Fitting a helical minibinder to eIF3 subunit K

The site on eukaryotic translation initiation factor 3 subunit K poses a mixed chemical problem. Its helices present leucine, isoleucine, valine and methionine side chains among charged and polar ones, so a binder has to cover greasy surface without stranding the charges beside it.

Target sequence: MASSFEQMRANVGKLLRGIDRYQFNPAYFQTNVTSQILLKALTNLPHTDFTLCKCMIDQTHQEERPIRQILYLGNLLETCHFQSFWVQRTLEENRELIDGITGFEDSVRKFICHVVGITYQTIEHRLLAEMLGDPLDTQVKVWMNKYGWTENEDGQIFIFNQEESVKPKNIVEKIDFESVSSIMATSQ

The starting binder has 65 residues and two helices: GRRRQLRRAAAIMFERFLRVFLSVLDDFLERNAGSDDDDSEAMLPAMLNFLAPVYQRYQKFMKNH

Here is the predicted structure of the unmutated complex.
């Protein structure tokens, strides 16, 4: 019985051996795989995996759909324009992309709660519902309970200090990904 | 020195990129466990073509630094 990590290492070894013995075809840009990588990286916010993947991928295709749309969605999330993100989510092209990643919307809501937790001492229930993309107010209480936030009779939600216990500083985020990626691209 | 810092940064970046890549691969394999369809069989070659230029750029960087 192999662990999940052992299976992952075996898969990496198999792929890397294929690359070492096999000429790749640089004329083939894998738009579908690229899209899934970028969207998956967005599920890890606030970690900088999305920025990292942008720097590691061939930038000549970033003006093409659907890559351009995914980069736009990522920018909205990274700049905390959550209401705009949910508007963009309703467009058919974007919905199809997002639906390809299991749990994408819940990952976004988790990130929104993280941002709310470090930004507010109190937040109105209606505003939180709008930020979570929950216009029918069917999930706000579930997300509040997950983080131990409480609501008074005036509709004000009080934020607990769960975010202070969440996590140590991430020194890796000091890496200038764009500079290293640029140097790597010119090393050929 | 600066060379050693760049090598370490590149290795960290590539490892983190691989973790995202493998997460996508694992999601695919989990959803398609036991599937015989042609799209399932095409996924590994597609991921190889995606990874190859990134991996080869990384290898050249590590060799030259």

All structures and outcomes here are model predictions, not experimental measurements. Each variant adds swaps to the reference, meaning the best binder up to that point.

With Tyr55Glu and Phe61Tyr, the model predicts a weaker interface. Both sit on the binder's second helix. Tyr55 lies against target Leu16 and Ile19, while glutamate reaches only Leu16. Tyr61 keeps the phenylalanine's contacts with target Ile183 and Met184 and adds Ser187. A charge on nonpolar surface is a plausible cost, but the swaps are not tested apart. Neither is kept.

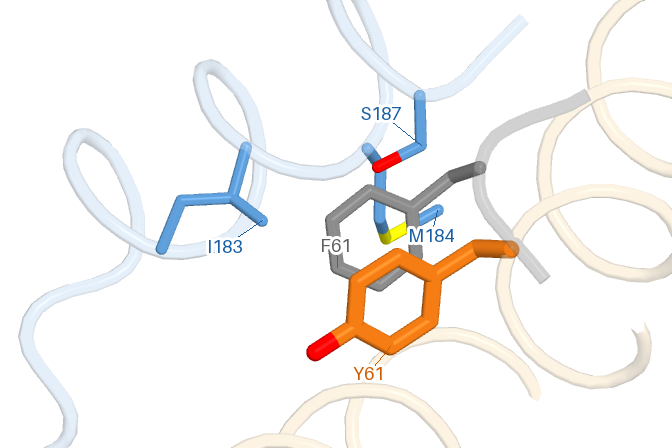
Phe61Tyr beside target Ile183, Met184 and Ser187, with the old side chain gray, the new one orange and target residues blue. Throughout, dashed lines are the polar contacts of just the one model drawn; the description keeps to bonds found in a majority of the models.

What Ala9Ile does, on the first helix, is boost predicted binding. Alanine only grazes target Ile175 and Val180, whereas isoleucine rests against Asp176 and Val180. Binder Phe61 also gains contact with that valine. The larger branched side chain probably fills space that alanine leaves open. This variant becomes the reference.

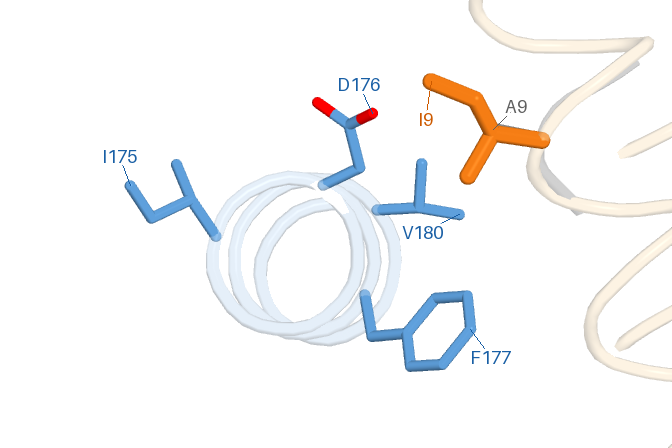
Ala9Ile with target Ile175, Asp176, Phe177 and Val180.

The effect of Leu48Gly and Phe50Ile on computed engagement is about neutral. On the second helix, glycine gives up most of the leucine's contact with target Leu15. Phe50 spans target Val33, Thr34, Ile37 and Ile57, while isoleucine meets only Gln30 and Val33. New contacts from the first helix may compensate, but the reference stands.

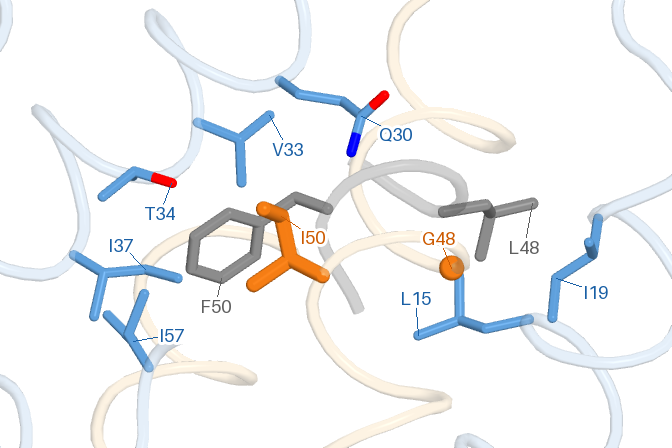
Phe50Ile and Leu48Gly with target Leu15, Val33, Thr34, Ile37 and Ile57.

Set against the reference, the His65Asn variant is predicted to bind about the same. The binder's last residue goes from brushing target Ile183 to making no lasting contact, which suggests that this end contributes little. The swap is not adopted here.

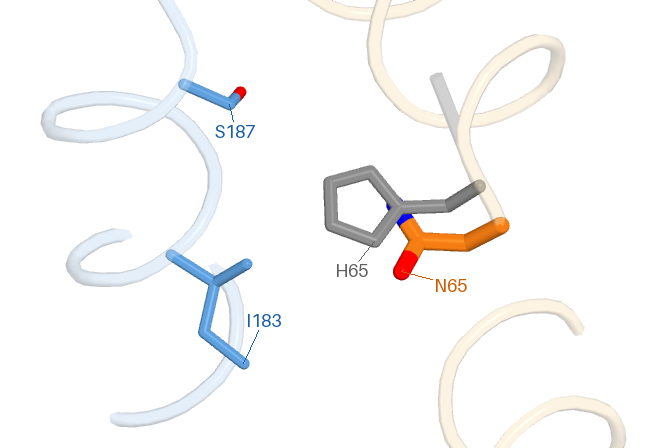
His65Asn near target Ile183 and Ser187.

It seems from the model that the Leu22Met variant binds about as strongly as the reference. Leucine, on the first helix, leans on target Arg9 and Val12, and methionine just skims Val12. That contact appears dispensable, and the reference is unchanged.

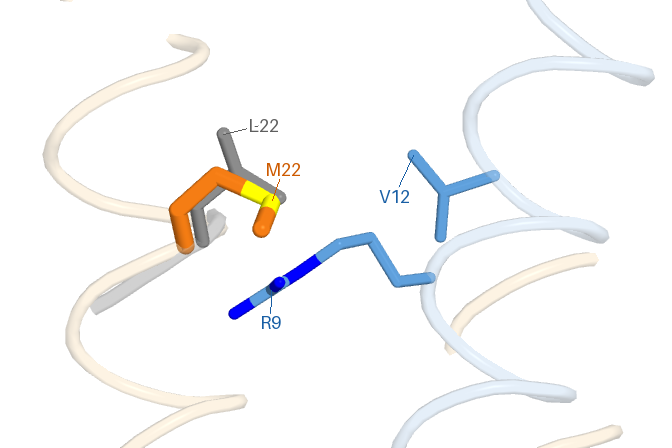
Leu22Met beside target Arg9 and Val12.

For Gln5Arg, Met47Phe, Asn49Glu and His65Asn together, the model reports a stronger interface. Gln5 has no regular partner, but arginine forms a salt bridge with target Asp176. On the second helix, Phe47 takes over the methionine's contact with target Val33, and position 49 trades contact with target Phe24 for a hydrogen bond to Gln30. Asn65 again sits free. The new polar pairs are plausible contributors, though neither is isolated. All four swaps enter the reference.

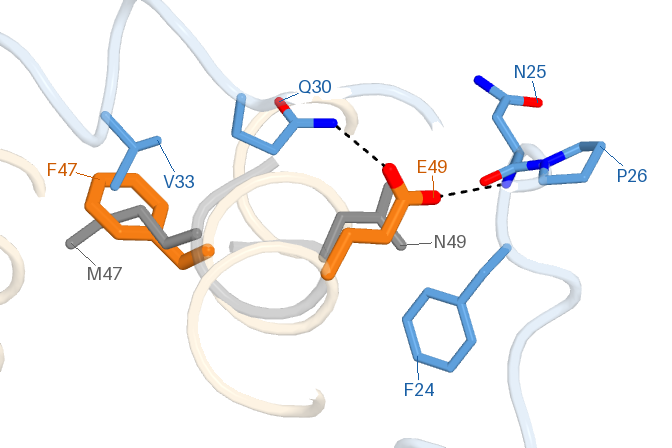
Asn49Glu and Met47Phe with target Phe24, Gln30 and Val33.

Glu15Lys with Leu22Thr leaves predicted binding about as it was. These first-helix positions lose their contacts with target Phe5 and Met8, respectively. Like the methionine at position 22, the result suggests that the target's N-terminal helix offers little grip here. The reference stays.

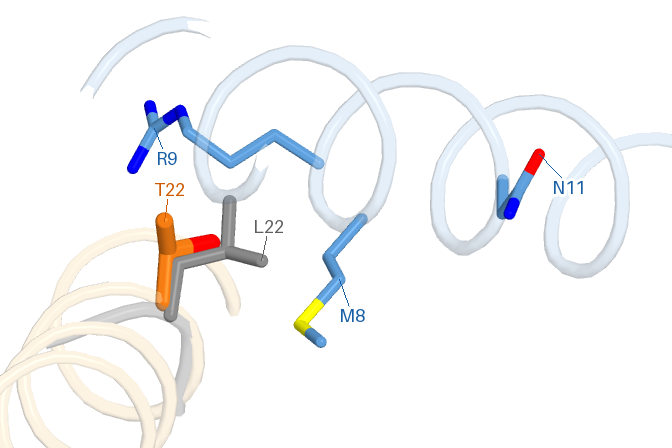
Leu22Thr near target Met8, Arg9 and Asn11.

With Phe14Leu, Phe17Tyr, Arg19Gln and Asn64Ile, computed engagement falls sharply. The model cannot place this binder reliably, so the new contacts are unknown. In the reference, Phe14 touches target Met56 and Phe17 sits against Cys53, Met56 and Ile57, while Arg19 meets target Phe5 and Asn64 grazes Ser187. Shrinking one ring and adding a hydroxyl to the other could spoil a nonpolar fit, but no single swap can be blamed. All are dropped.

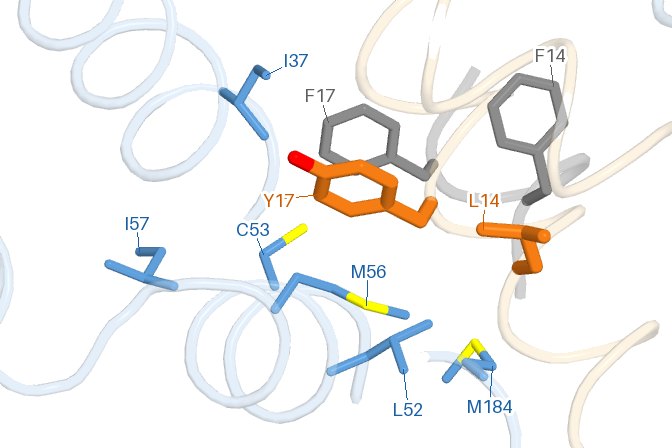
Phe17Tyr and Phe14Leu with target Ile37, Leu52, Cys53, Met56 and Ile57.

Compared with the reference, the variant carrying Leu25Val and Ser40Ala is predicted to bind tighter. Leu25, on the first helix, only brushes target Leu15, and neither new side chain holds a target contact, so local contacts do not explain the gain. The binder settles differently, however: its Phe17 reaches target Ile37, its Arg31 hydrogen-bonds to target Gln36, and its Ser35 backbone bonds to target Lys14. The swaps may act through the binder's own shape. Both carry forward into a new reference.

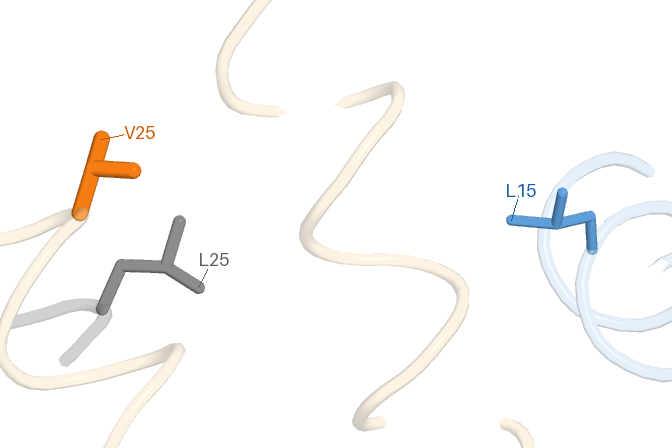
Leu25Val near target Leu15.

The variant with Arg5Tyr, Met13Tyr, Val24Glu and Asp38Lys appears in the model to bind far less strongly. Tyr5 replaces the salt bridge to target Asp176 with a hydrogen bond. Met13 nestles among target Leu52, Met56, Phe177 and Val180, but tyrosine retains only Phe177. Glu24 loses the valine's contact with target Lys40, and Lys38 forfeits the salt bridge to target Arg17 as the binder moves. Both packing and charge pairing suffer, in unknown shares, and the swaps are discarded.

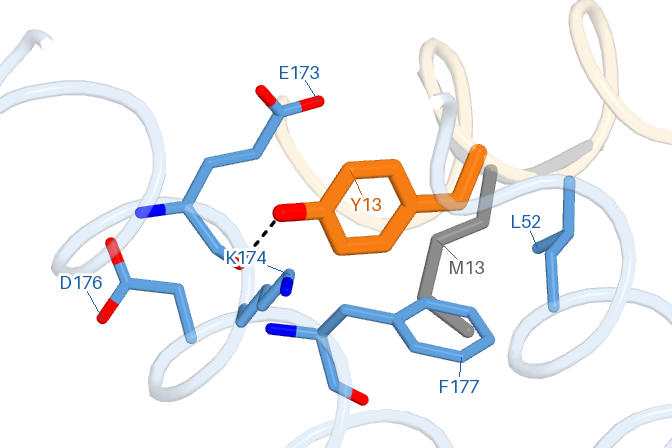
Met13Tyr with target Leu52, Asp176 and Phe177, the old binder overlaid on the new pose.

The model says Glu49Asn, which restores the starting residue, weakens the interface. In the current reference, glutamate hydrogen-bonds to target Tyr22. Asparagine instead lies against target Phe24 and Gln30, and the repositioned binder loses the bonds from its Arg31 and Ser35. A carboxylate is a good acceptor for a tyrosine hydroxyl and may help hold this arrangement. Glu49 stays.

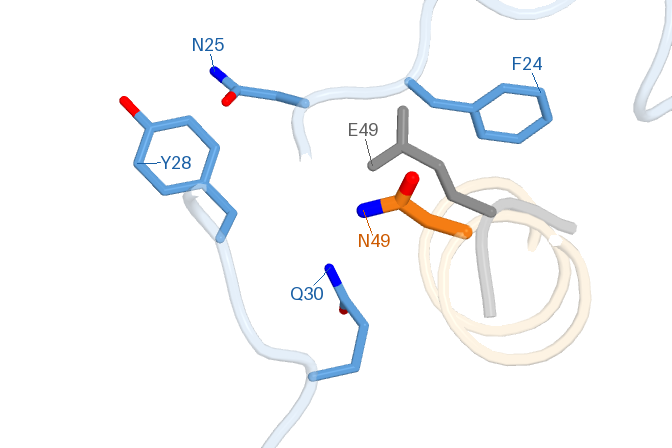
Glu49Asn with target Phe24, Asn25 and Gln30, the old binder overlaid on the new pose.

What Val20Ala does is cut predicted binding steeply. Valine, midway along the first helix, fits among target Lys40, Ala41, Asp49 and Cys53, while alanine scarcely reaches Cys53. The binder slips, and its Asp38 parts from target Arg17. Such a large cost for two methyl groups suggests a snug hollow that anchors the helix. Valine is retained.

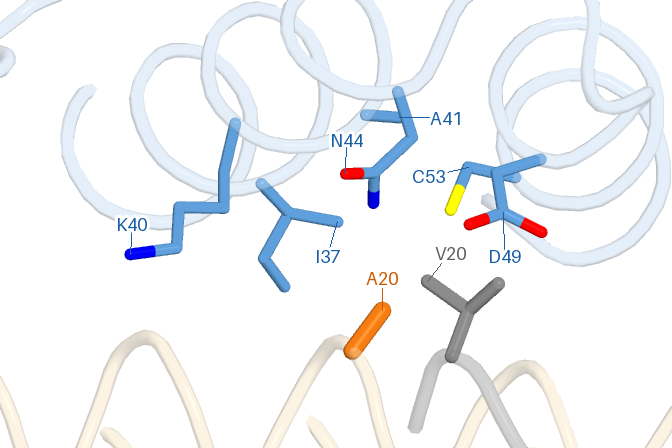
Val20Ala among target Lys40, Ala41, Asp49 and Cys53.

For Phe21Met, Asp27Arg, Ala42Asn and Tyr58Arg, computed engagement is greatly reduced. No dependable placement emerges, leaving only the old contacts to read. Phe21 rests on target Ile37, Asp27 pairs with target Lys40, Ala42 tucks against target Arg21, Tyr22 and Phe29, and Tyr58 grazes target Met184. Arginine could repel the lysine and asparagine could crowd the alanine's niche, but neither idea is tested alone. The reference holds.

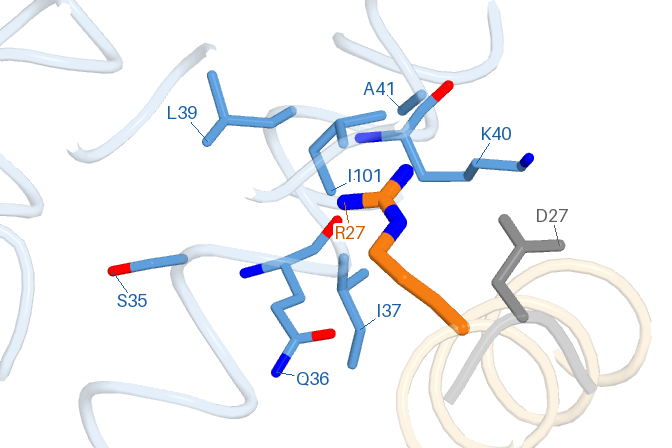
Asp27Arg near target Gln36, Ile37 and Lys40, the variant overlaid on the earlier design's pose.

Next to the reference, the variant with Ile9Val, Phe17Met, Glu41Ala and Glu49Asp is predicted to bind more weakly. Val9 keeps target Asp176 and Val180 and adds Phe177, and Asp49 still bonds to target Tyr22. Met17, though, holds only Cys53 of the ring's target partners, losing Ile37 and Met56, and Ala41 lets go of target Lys14. The binder also moves. Those losses are the likelier causes, without proof, and no swap is kept.

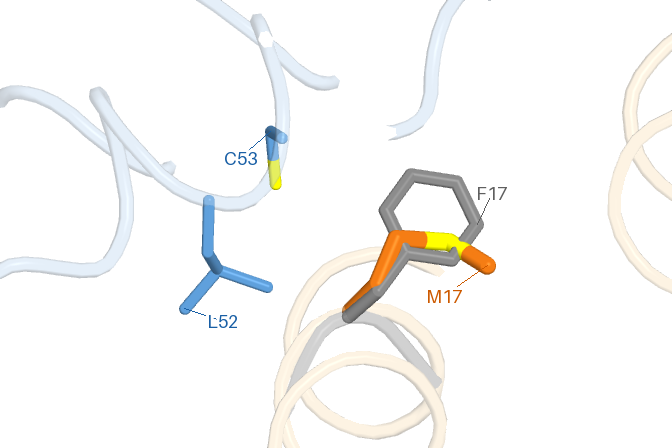
Phe17Met with target Leu52 and Cys53, the old binder overlaid on the new pose.

It seems that Arg16His with Arg31Glu gives far weaker predicted binding. Arg16 forms salt bridges with target Asp49 and Glu173 and a hydrogen bond to Thr48, whereas the shorter, mostly neutral histidine keeps only the contact with Leu52. Glu31 loses the arginine's bonds to target Gln36 and the Gly100 backbone, and the binder is displaced. The arginines' reach and hydrogen-bond donors probably matter, though their effects cannot be separated. Both stay.

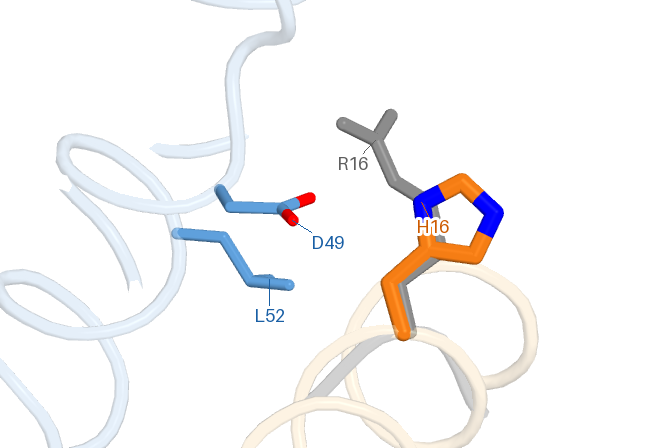
Arg16His with target Asp49 and Leu52, the old binder overlaid on the new pose.

The best design overall carries Gln5Arg, Ala9Ile, Leu25Val, Ser40Ala, Met47Phe, Asn49Glu and His65Asn. It is predicted to bind far better than the starting binder, with a confidently modelled interface.

Final sequence: GRRRRLRRIAAIMFERFLRVFLSVVDDFLERNAGSDDDDAEAMLPAFLEFLAPVYQRYQKFMKNN

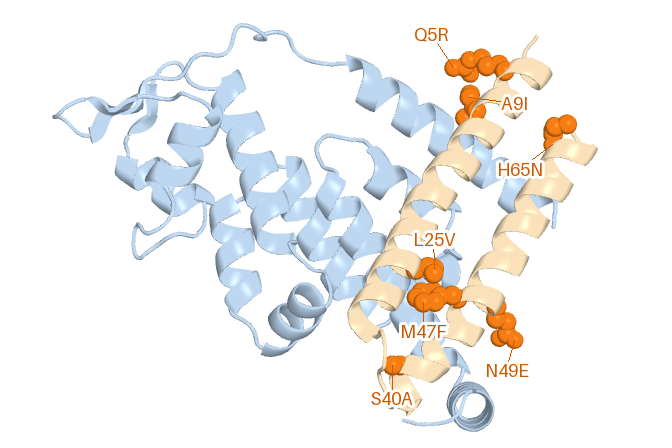
The final complex, with the target pale blue, the binder pale orange and side chains that differ from the start as orange spheres.

The predictions favor a well-filled nonpolar stripe on the binder's first helix: isoleucine at 9 against target Val180, methionine at 13 and phenylalanine at 17 over the patch around target Met56, and valine at 20 beside target Ala41 and Cys53. Around it they favor matched charges, with binder Arg5 facing target Asp176, Arg16 facing Asp49 and Glu173, Asp27 facing Lys40, and Asp38 facing Arg17. Binder Arg31 and Glu49 add hydrogen bonds to target Gln36 and Tyr22. Single swaps support positions 9, 20 and 49, while the rest are inferred from grouped swaps and contacts. Binder positions 22 and 65 look tolerant. The models argue against shrinking position 20 and, less directly, against tyrosine at 13 or 17 and against removing or reversing the paired charges.